Researcher: The target is a WYL domain-containing protein from Asticcacaulis: MAEAPQASSTRNVEHEQALCQAIIAGVQVILRYEDGKNERTFEPFAVYYTAKDRSRVSVSGVQVRDSAKPIGPSTPQAFDVAKITRITITSKKFKPDPRFTPTDRLYANGIICYAKV

The starting nanobody, numbered sequentially, is: QVQLVESGGGLVQAGGSLRLSCTASGRTSSLKNMAWFRQAPGKERDRVSAIELSGGSTWYHDSVKGRFTISRDNAKNTVYLQMNSLKPEDTAVYYCAANDVPFSNLEDDMDYWGQGTQVTVSS

Predicted structure:
Amino acid sequence: MAEAPQASSTRNVEHEQALCQAIIAGVQVILRYEDGKNERTFEPFAVYYTAKDRSRVSVSGVQVRDSAKPIGPSTPQAFDVAKITRITITSKKFKPDPRFTPTDRLYANGIICYAKV
Amino acid sequence: QVQLVESGGGLVQAGGSLRLSCTASGRTSSLKNMAWFRQAPGKERDRVSAIELSGGSTWYHDSVKGRFTISRDNAKNTVYLQMNSLKPEDTAVYYCAANDVPFSNLEDDMDYWGQGTQVTVSS
Repeated sequence: MAEAPQASSTRNVEHEQALCQAIIAGVQVILRYEDGKNERTFEPFAVYYTAKDRSRVSVSGVQVRDSAKPIGPSTPQAFDVAKITRITITSKKFKPDPRFTPTDRLYANGIICYAKV
Repeated sequence: QVQLVESGGGLVQAGGSLRLSCTASGRTSSLKNMAWFRQAPGKERDRVSAIELSGGSTWYHDSVKGRFTISRDNAKNTVYLQMNSLKPEDTAVYYCAANDVPFSNLEDDMDYWGQGTQVTVSS
């Protein structure tokens, strides 16, 4: 049985860097999350610290497709990066949601990278 | 400055249904997201479902998709979680949570929490 990590999650720096590459390039990613087998098409805006001690990192953006429910509206979404199990960077460009701003209170613990608008 | 009160928990047989309600009071006009989390004994609290209050966009954990439906009544500052086809593994304390930030319904990004309501699904 896989042991659930108790120590606050181990950061996945490779996934953080991949998301930052996608954010800088302005392209969609496809990701899998936790135990799910479905693929999520995601438009990332920012990789940010969710804890002051920098032990936890999340990515915010908009999920535009879920392979398990391919018809449905886009949903604003954040993911704990340590719980992402697979990331594929695509070539499909997107414009960030106009509500995104790097000065939002959500990012108060610091931003690693974010989409320029 | 925002209070959240859950209701609708209880004991139900497997295959049954329950509807949870969460009503927000206080300074509710700034709220952006409301969400349901659950915690079974000895387990970490998991995100179950969430709704963006202005646009109505919804999120569901994969383990509840197709069985649970979140909805809102903004006039009453209330969100609902309709739980159908309940399984024993859905047994948990269900918590309502809310925040005033865009783009996140993660547990760490929630500002307000209810006290929880017990849901027990017997086999």

Modeller: Every structure and binding outcome here comes from computation rather than experiment.

Researcher: What does Phe103→Asn/Asp111→Gln do to the nanobody?

Modeller: Predicted affinity falls, and the mutant has no reliable pose. In the parent sequence, Phe103 of CDR3 lies against the target's Phe45, Pro76, Asp97, Arg99 and Phe100, while Asp111 forms a salt bridge with target Arg105. Losing either the ring or the charge could be responsible.

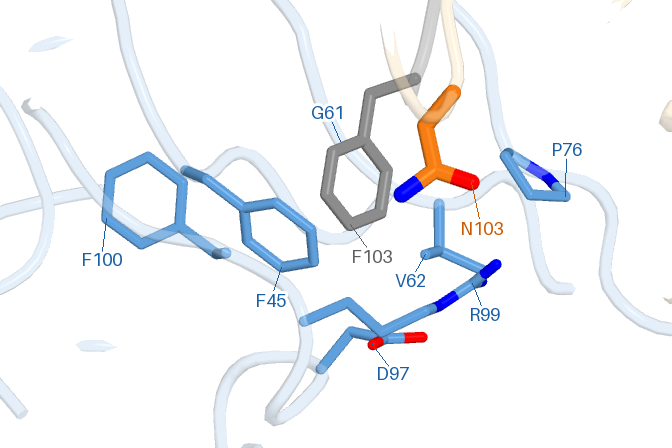
Phe103→Asn overlaid on the parent pose near target Phe45 and Phe100, with the old side chain gray, the new orange and target residues blue. The close-ups each come from a single predicted structure, whose polar contacts are dashed; the text follows the consensus of the predictions, so the two can differ.

Researcher: And Phe103→Gln/Leu106→Tyr?

Modeller: Computed binding goes down, again with an uncertain pose. Glutamine puts a polar group in the ring's largely hydrophobic site, and tyrosine may crowd the spot where Leu106 meets target Ala78 and Phe79.

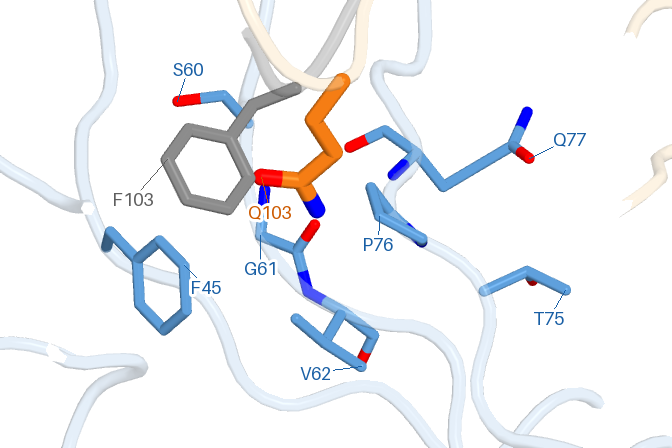
Phe103→Gln overlaid on the parent pose near target Phe45 and Pro76.

Researcher: What about Asn105→Leu/Asp108→Gln, also in CDR3?

Modeller: That is expected to hurt, and the placement is unresolved. Asn105 only grazes target Gln77, but Asp108 pairs with target Arg56, a salt bridge that neutral glutamine cannot make.

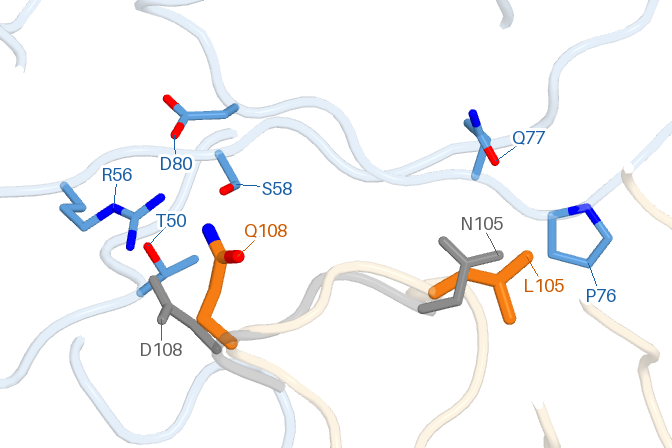
Asn105→Leu/Asp108→Gln near target Gln77 and Arg56.

Researcher: In CDR2, how does Gly55→Arg/Ser57→Gly fare?

Modeller: Predicted affinity rises sharply, and this becomes the parent sequence. Arg55 only brushes target Pro73, and Gly57 contacts the target as lightly as serine does. Elsewhere, nanobody Arg47 gains a hydrogen bond to the target's Ala78 backbone, Thr58 gains one to target Lys69, and Glu52 settles against target Pro76, although Phe103 loses its backbone bond to Ala78. Glycine may let the loop reseat, but the two mutations' effects cannot be separated.

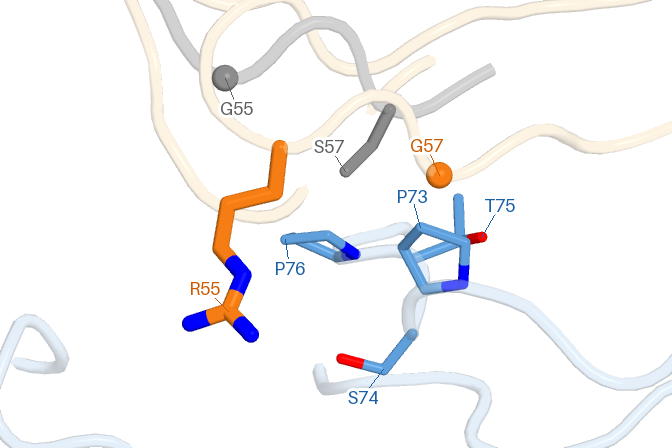
Gly55→Arg/Ser57→Gly beside target Pro73 to Pro76.

Researcher: On that background, what about Phe103→Asn/Ser104→Arg?

Modeller: Predicted binding is much weaker, with no dependable pose. The ring is gone, and a long cation replaces the small serine resting against target Leu106.

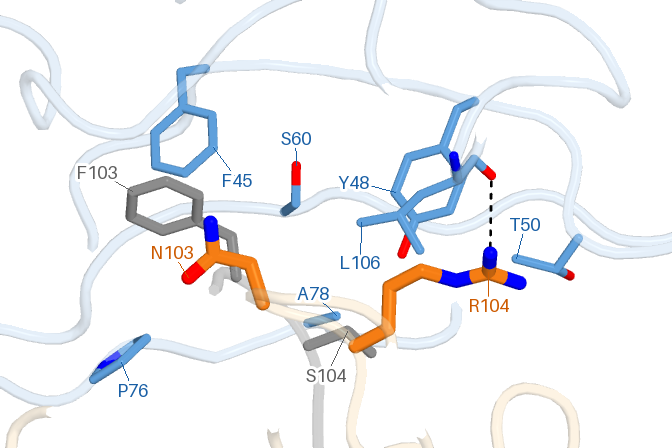
Phe103→Asn/Ser104→Arg near target Phe45, Tyr48 and Leu106.

Researcher: How about Glu52→Arg/Asp111→Gly?

Modeller: Computed binding goes down steeply, and the pose is unclear. The original acids pair with target Arg99 and Arg105. Both partners are removed, and Arg52 would probably repel Arg99.

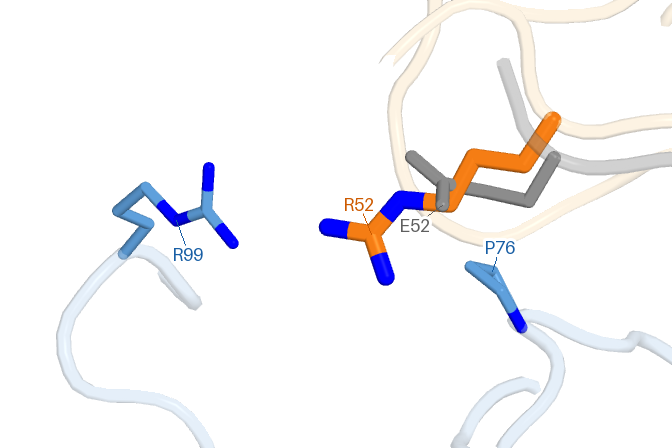
Glu52→Arg near target Pro76 and Arg99.

Researcher: What happens with Gly57→Leu/Trp59→Ser?

Modeller: Predicted affinity falls a long way. Leu57 reaches target Pro73, but serine cannot replace tryptophan's broad contact with target Arg40 and Gln77. The contacts recently gained by nanobody Arg47, Glu52 and Thr58 also disappear, suggesting that the loop shifts.

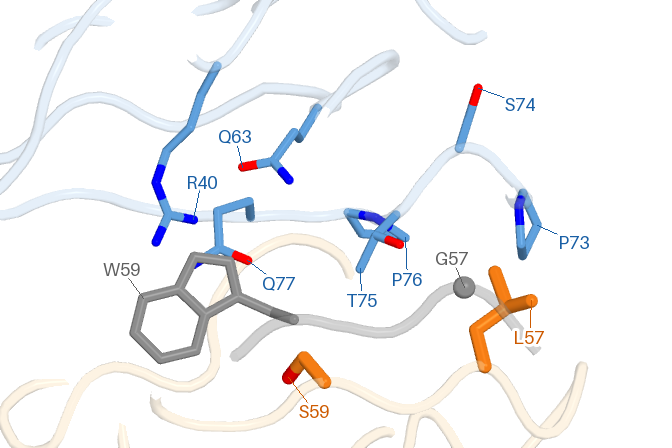
Gly57→Leu/Trp59→Ser near target Pro73, Arg40 and Gln77.

Researcher: And Phe103→Ile/Asp108→Glu?

Modeller: The pair is expected to hurt badly. Glu108 keeps the bridge to target Arg56. Ile103 retains target Phe100 but trades Phe45, Val62, Pro76, Asp97 and Arg99 for Asp104, Leu106 and Tyr107. Nanobody Asp109 also loses its hydrogen bond to target Tyr48. Hydrophobicity without the ring's shape may be insufficient.

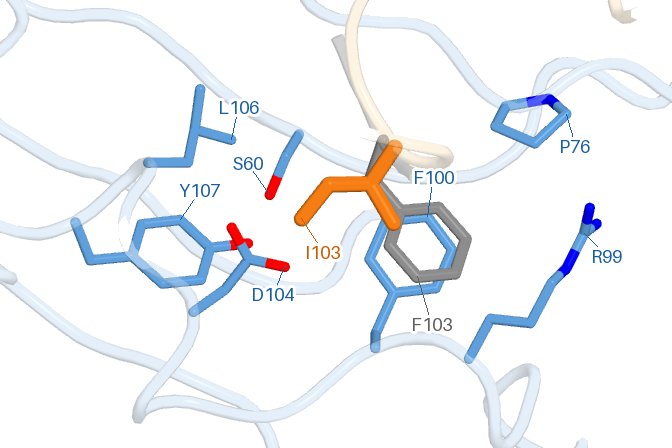
Phe103→Ile near target Phe100, Leu106 and Tyr107.

Researcher: What does Gly56→Phe/Asp111→Gln give?

Modeller: Much weaker predicted binding. Gly56 skims target Pro73, whereas phenylalanine finds no lasting partner. Gln111 hydrogen-bonds to target Arg105 but gives up the charge pairing. Losing glycine's backbone freedom may also matter.

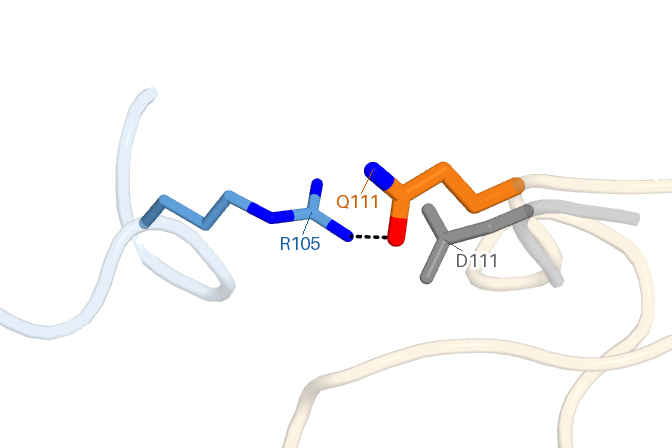
Asp111→Gln beside target Arg105.

Researcher: What about Ser104→Thr/Asp111→Glu?

Modeller: Computed binding goes down heavily. Thr104 still touches target Leu106, and Glu111 still bridges to target Arg105, so the contacts don't explain the drop.

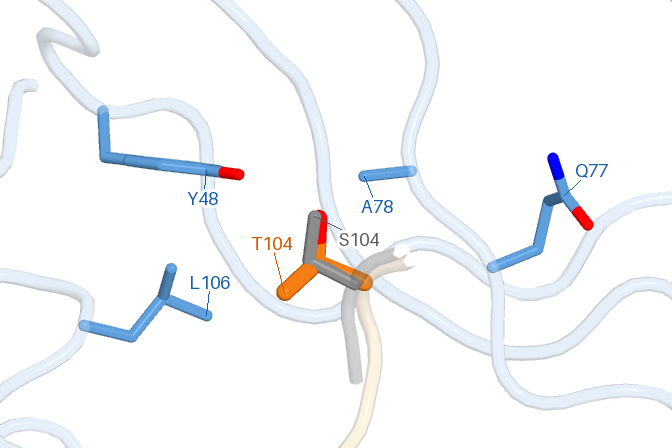
Ser104→Thr near target Tyr48 and Leu106.

Researcher: And Gly56→Val/Asp108→Ala?

Modeller: Predicted affinity falls sharply, leaving no trustworthy pose. Alanine cannot pair with target Arg56, and branched valine may strain CDR2 near target Pro73.

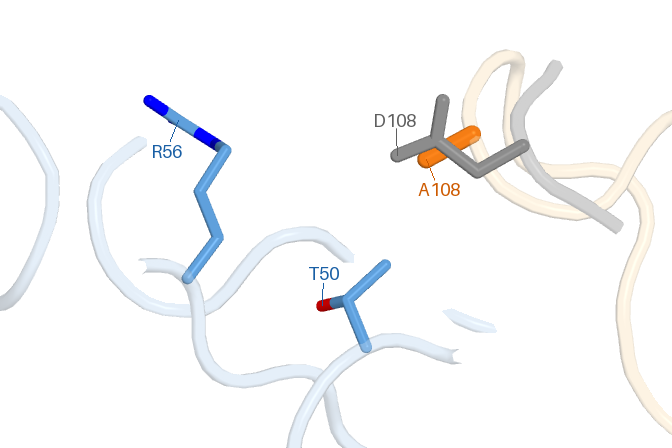
Asp108→Ala near target Thr50 and Arg56.

Researcher: How does Arg55→Lys/Asp100→Glu compare?

Modeller: Predicted binding is about unchanged, and the parent sequence stays. Lysine, like arginine, just grazes target Pro73. Glu100 keeps only a faint contact with target Arg105, so Asp100's salt bridge may be dispensable, perhaps because nanobody Asp111 serves the same arginine.

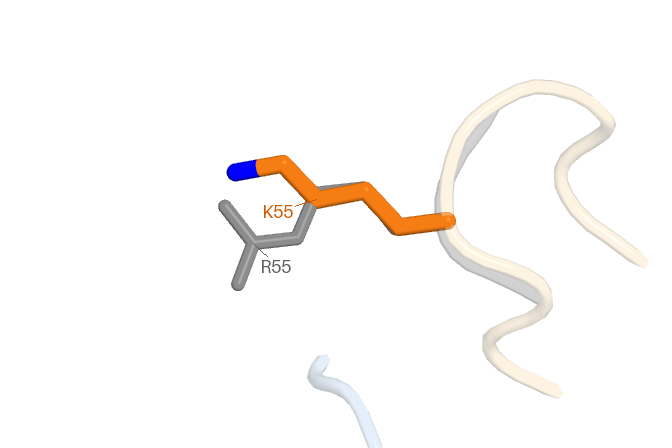
Arg55→Lys, with no target residue near enough to draw.

Researcher: What about Phe103→Tyr/Asn105→Leu?

Modeller: It is expected to hurt considerably, and the pose is uncertain. Tyrosine's hydroxyl may not fit the ring's site, and leucine offers no side-chain hydrogen bond to target Gln77, which Asn105 now rests against.

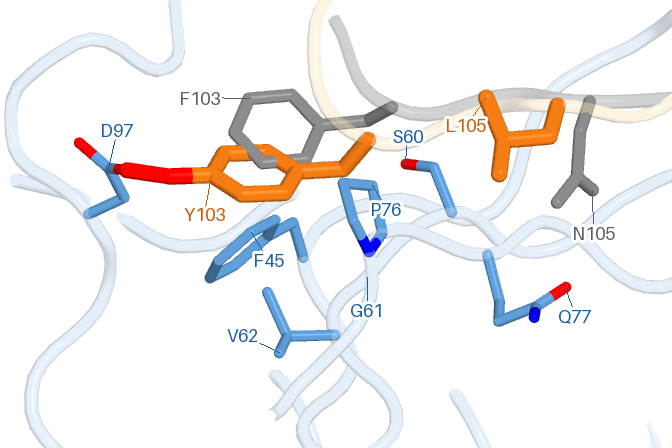
Phe103→Tyr/Asn105→Leu near target Phe45, Val62 and Gln77.

Researcher: And Pro102→Leu/Asn105→Thr?

Modeller: Computed binding goes up, making this the parent sequence. Proline hardly reaches the target, while leucine lies against its Pro76 and Arg99. Thr105 hydrogen-bonds to target Gln77 through both backbone and side chain. Nanobody Arg47 also bonds to Gln77, and Trp59 extends onto target Tyr33 and Phe79. Together these plausibly outweigh losing Thr58's backbone bond to target Thr75 and Phe103's contact with target Val62.

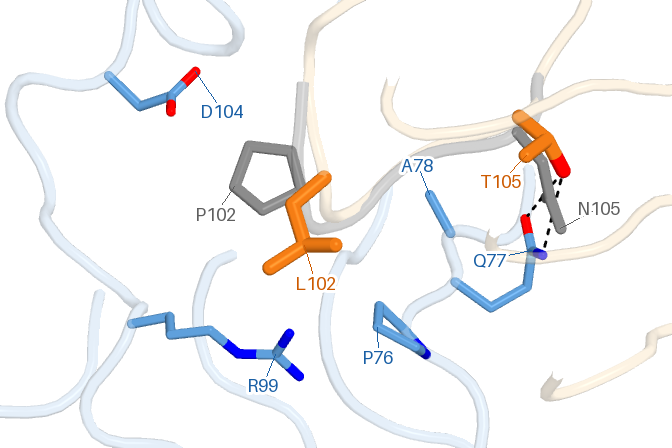
Pro102→Leu/Asn105→Thr near target Pro76, Gln77 and Arg99.

Researcher: From there, what does Trp59→Tyr/Asp111→Tyr do?

Modeller: Predicted binding is far weaker. The smaller ring at 59 keeps target Arg40 and Gln77 but misses Tyr33 and Phe79. Tyr111 leans on target Arg105 without a salt bridge, and nanobody Glu52 loses its bridge to target Arg99.

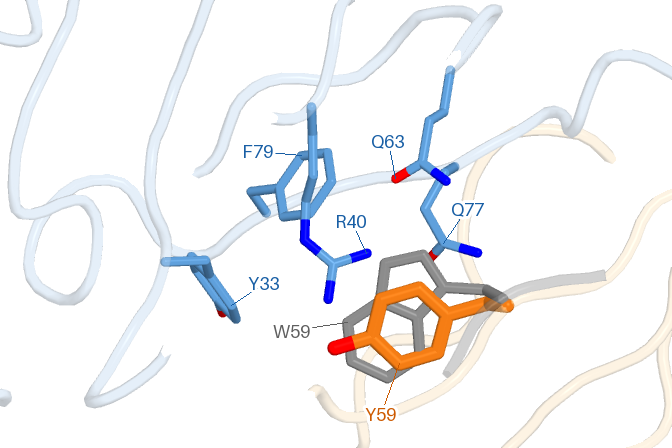
Trp59→Tyr near target Tyr33, Arg40, Gln77 and Phe79.

Researcher: How about Phe103→Leu/Leu106→Lys?

Modeller: Predicted affinity falls substantially. Leu103 holds target Phe45, Gly61 and Phe100 but loses Pro76, Asp97 and Arg99. Lys106 still reaches target Ala78 and Phe79, though its charge probably suits that nonpolar patch poorly. Nanobody Trp59 and Leu102 lose some packing too.

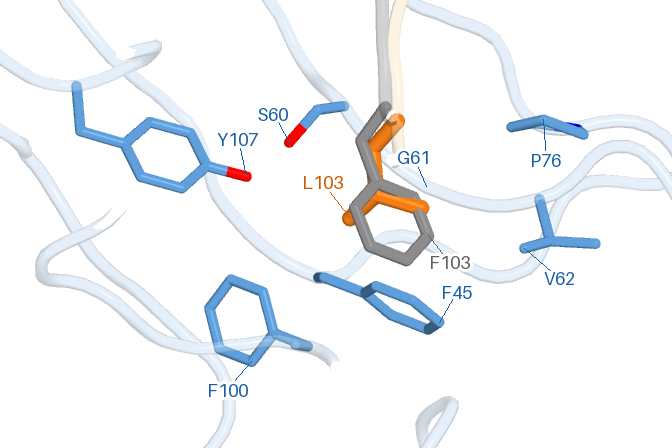
Phe103→Leu near target Phe45, Pro76 and Phe100.

Researcher: And Gly57→Ser/Thr105→Asn?

Modeller: Computed binding goes down sharply with these starting residues restored. Ser57 touches target Thr75, but Asn105 keeps only the side-chain bond to target Gln77. The nanobody also loses Arg47's bond to Gln77, Glu52's bridge to target Arg99 and Trp59's contact with target Tyr33. With Arg55 and Leu102 still present, this suggests that Gly57, Thr105 or both matter.

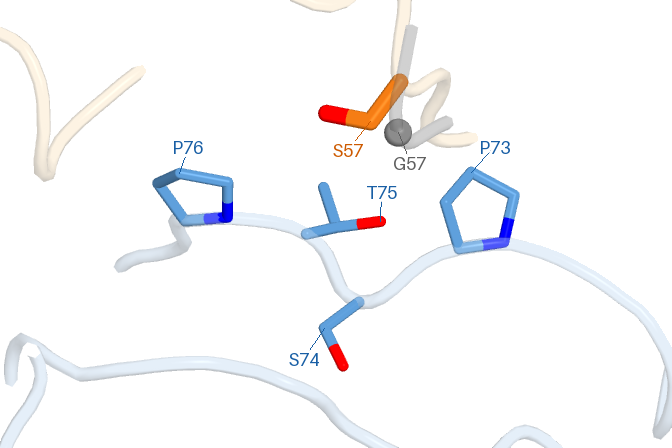
Gly57→Ser beside target Pro73 to Pro76.

Researcher: Which design comes out best overall?

Modeller: The one carrying Gly55→Arg/Ser57→Gly/Pro102→Leu/Asn105→Thr, with a confidently modelled interface and much stronger predicted binding than the start: QVQLVESGGGLVQAGGSLRLSCTASGRTSSLKNMAWFRQAPGKERDRVSAIELSRGGTWYHDSVKGRFTISRDNAKNTVYLQMNSLKPEDTAVYYCAANDVLFSTLEDDMDYWGQGTQVTVSS

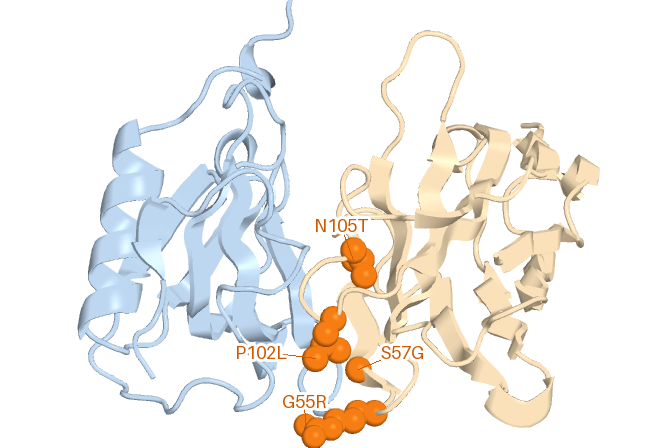
The final complex, with the target pale blue, the nanobody pale orange and the changed side chains as orange spheres.

Researcher: So what does this target want from a binder?

Modeller: The predictions favor two aromatic anchors: Phe103 among target Phe45, Pro76 and Phe100, and Trp59 across target Tyr33, Arg40, Gln77 and Phe79. Around them, they favor nonpolar leucines at 102 and 106, a small serine at 104, and Thr105 and Arg47 hydrogen-bonding to target Gln77. Nanobody Glu52, Asp62, Asp108 and Asp111 supply acids for target Arg99, Arg40, Arg56 and Arg105, respectively.

They argue against replacing either anchor, adding bulk at glycines 56 and 57, or removing the acids at 52, 108 and 111. Even mutants with glutamate at 108 or 111 fare poorly, while Lys55 with Glu100 is tolerated. Because every mutant carries two mutations, each single-position preference remains an inference.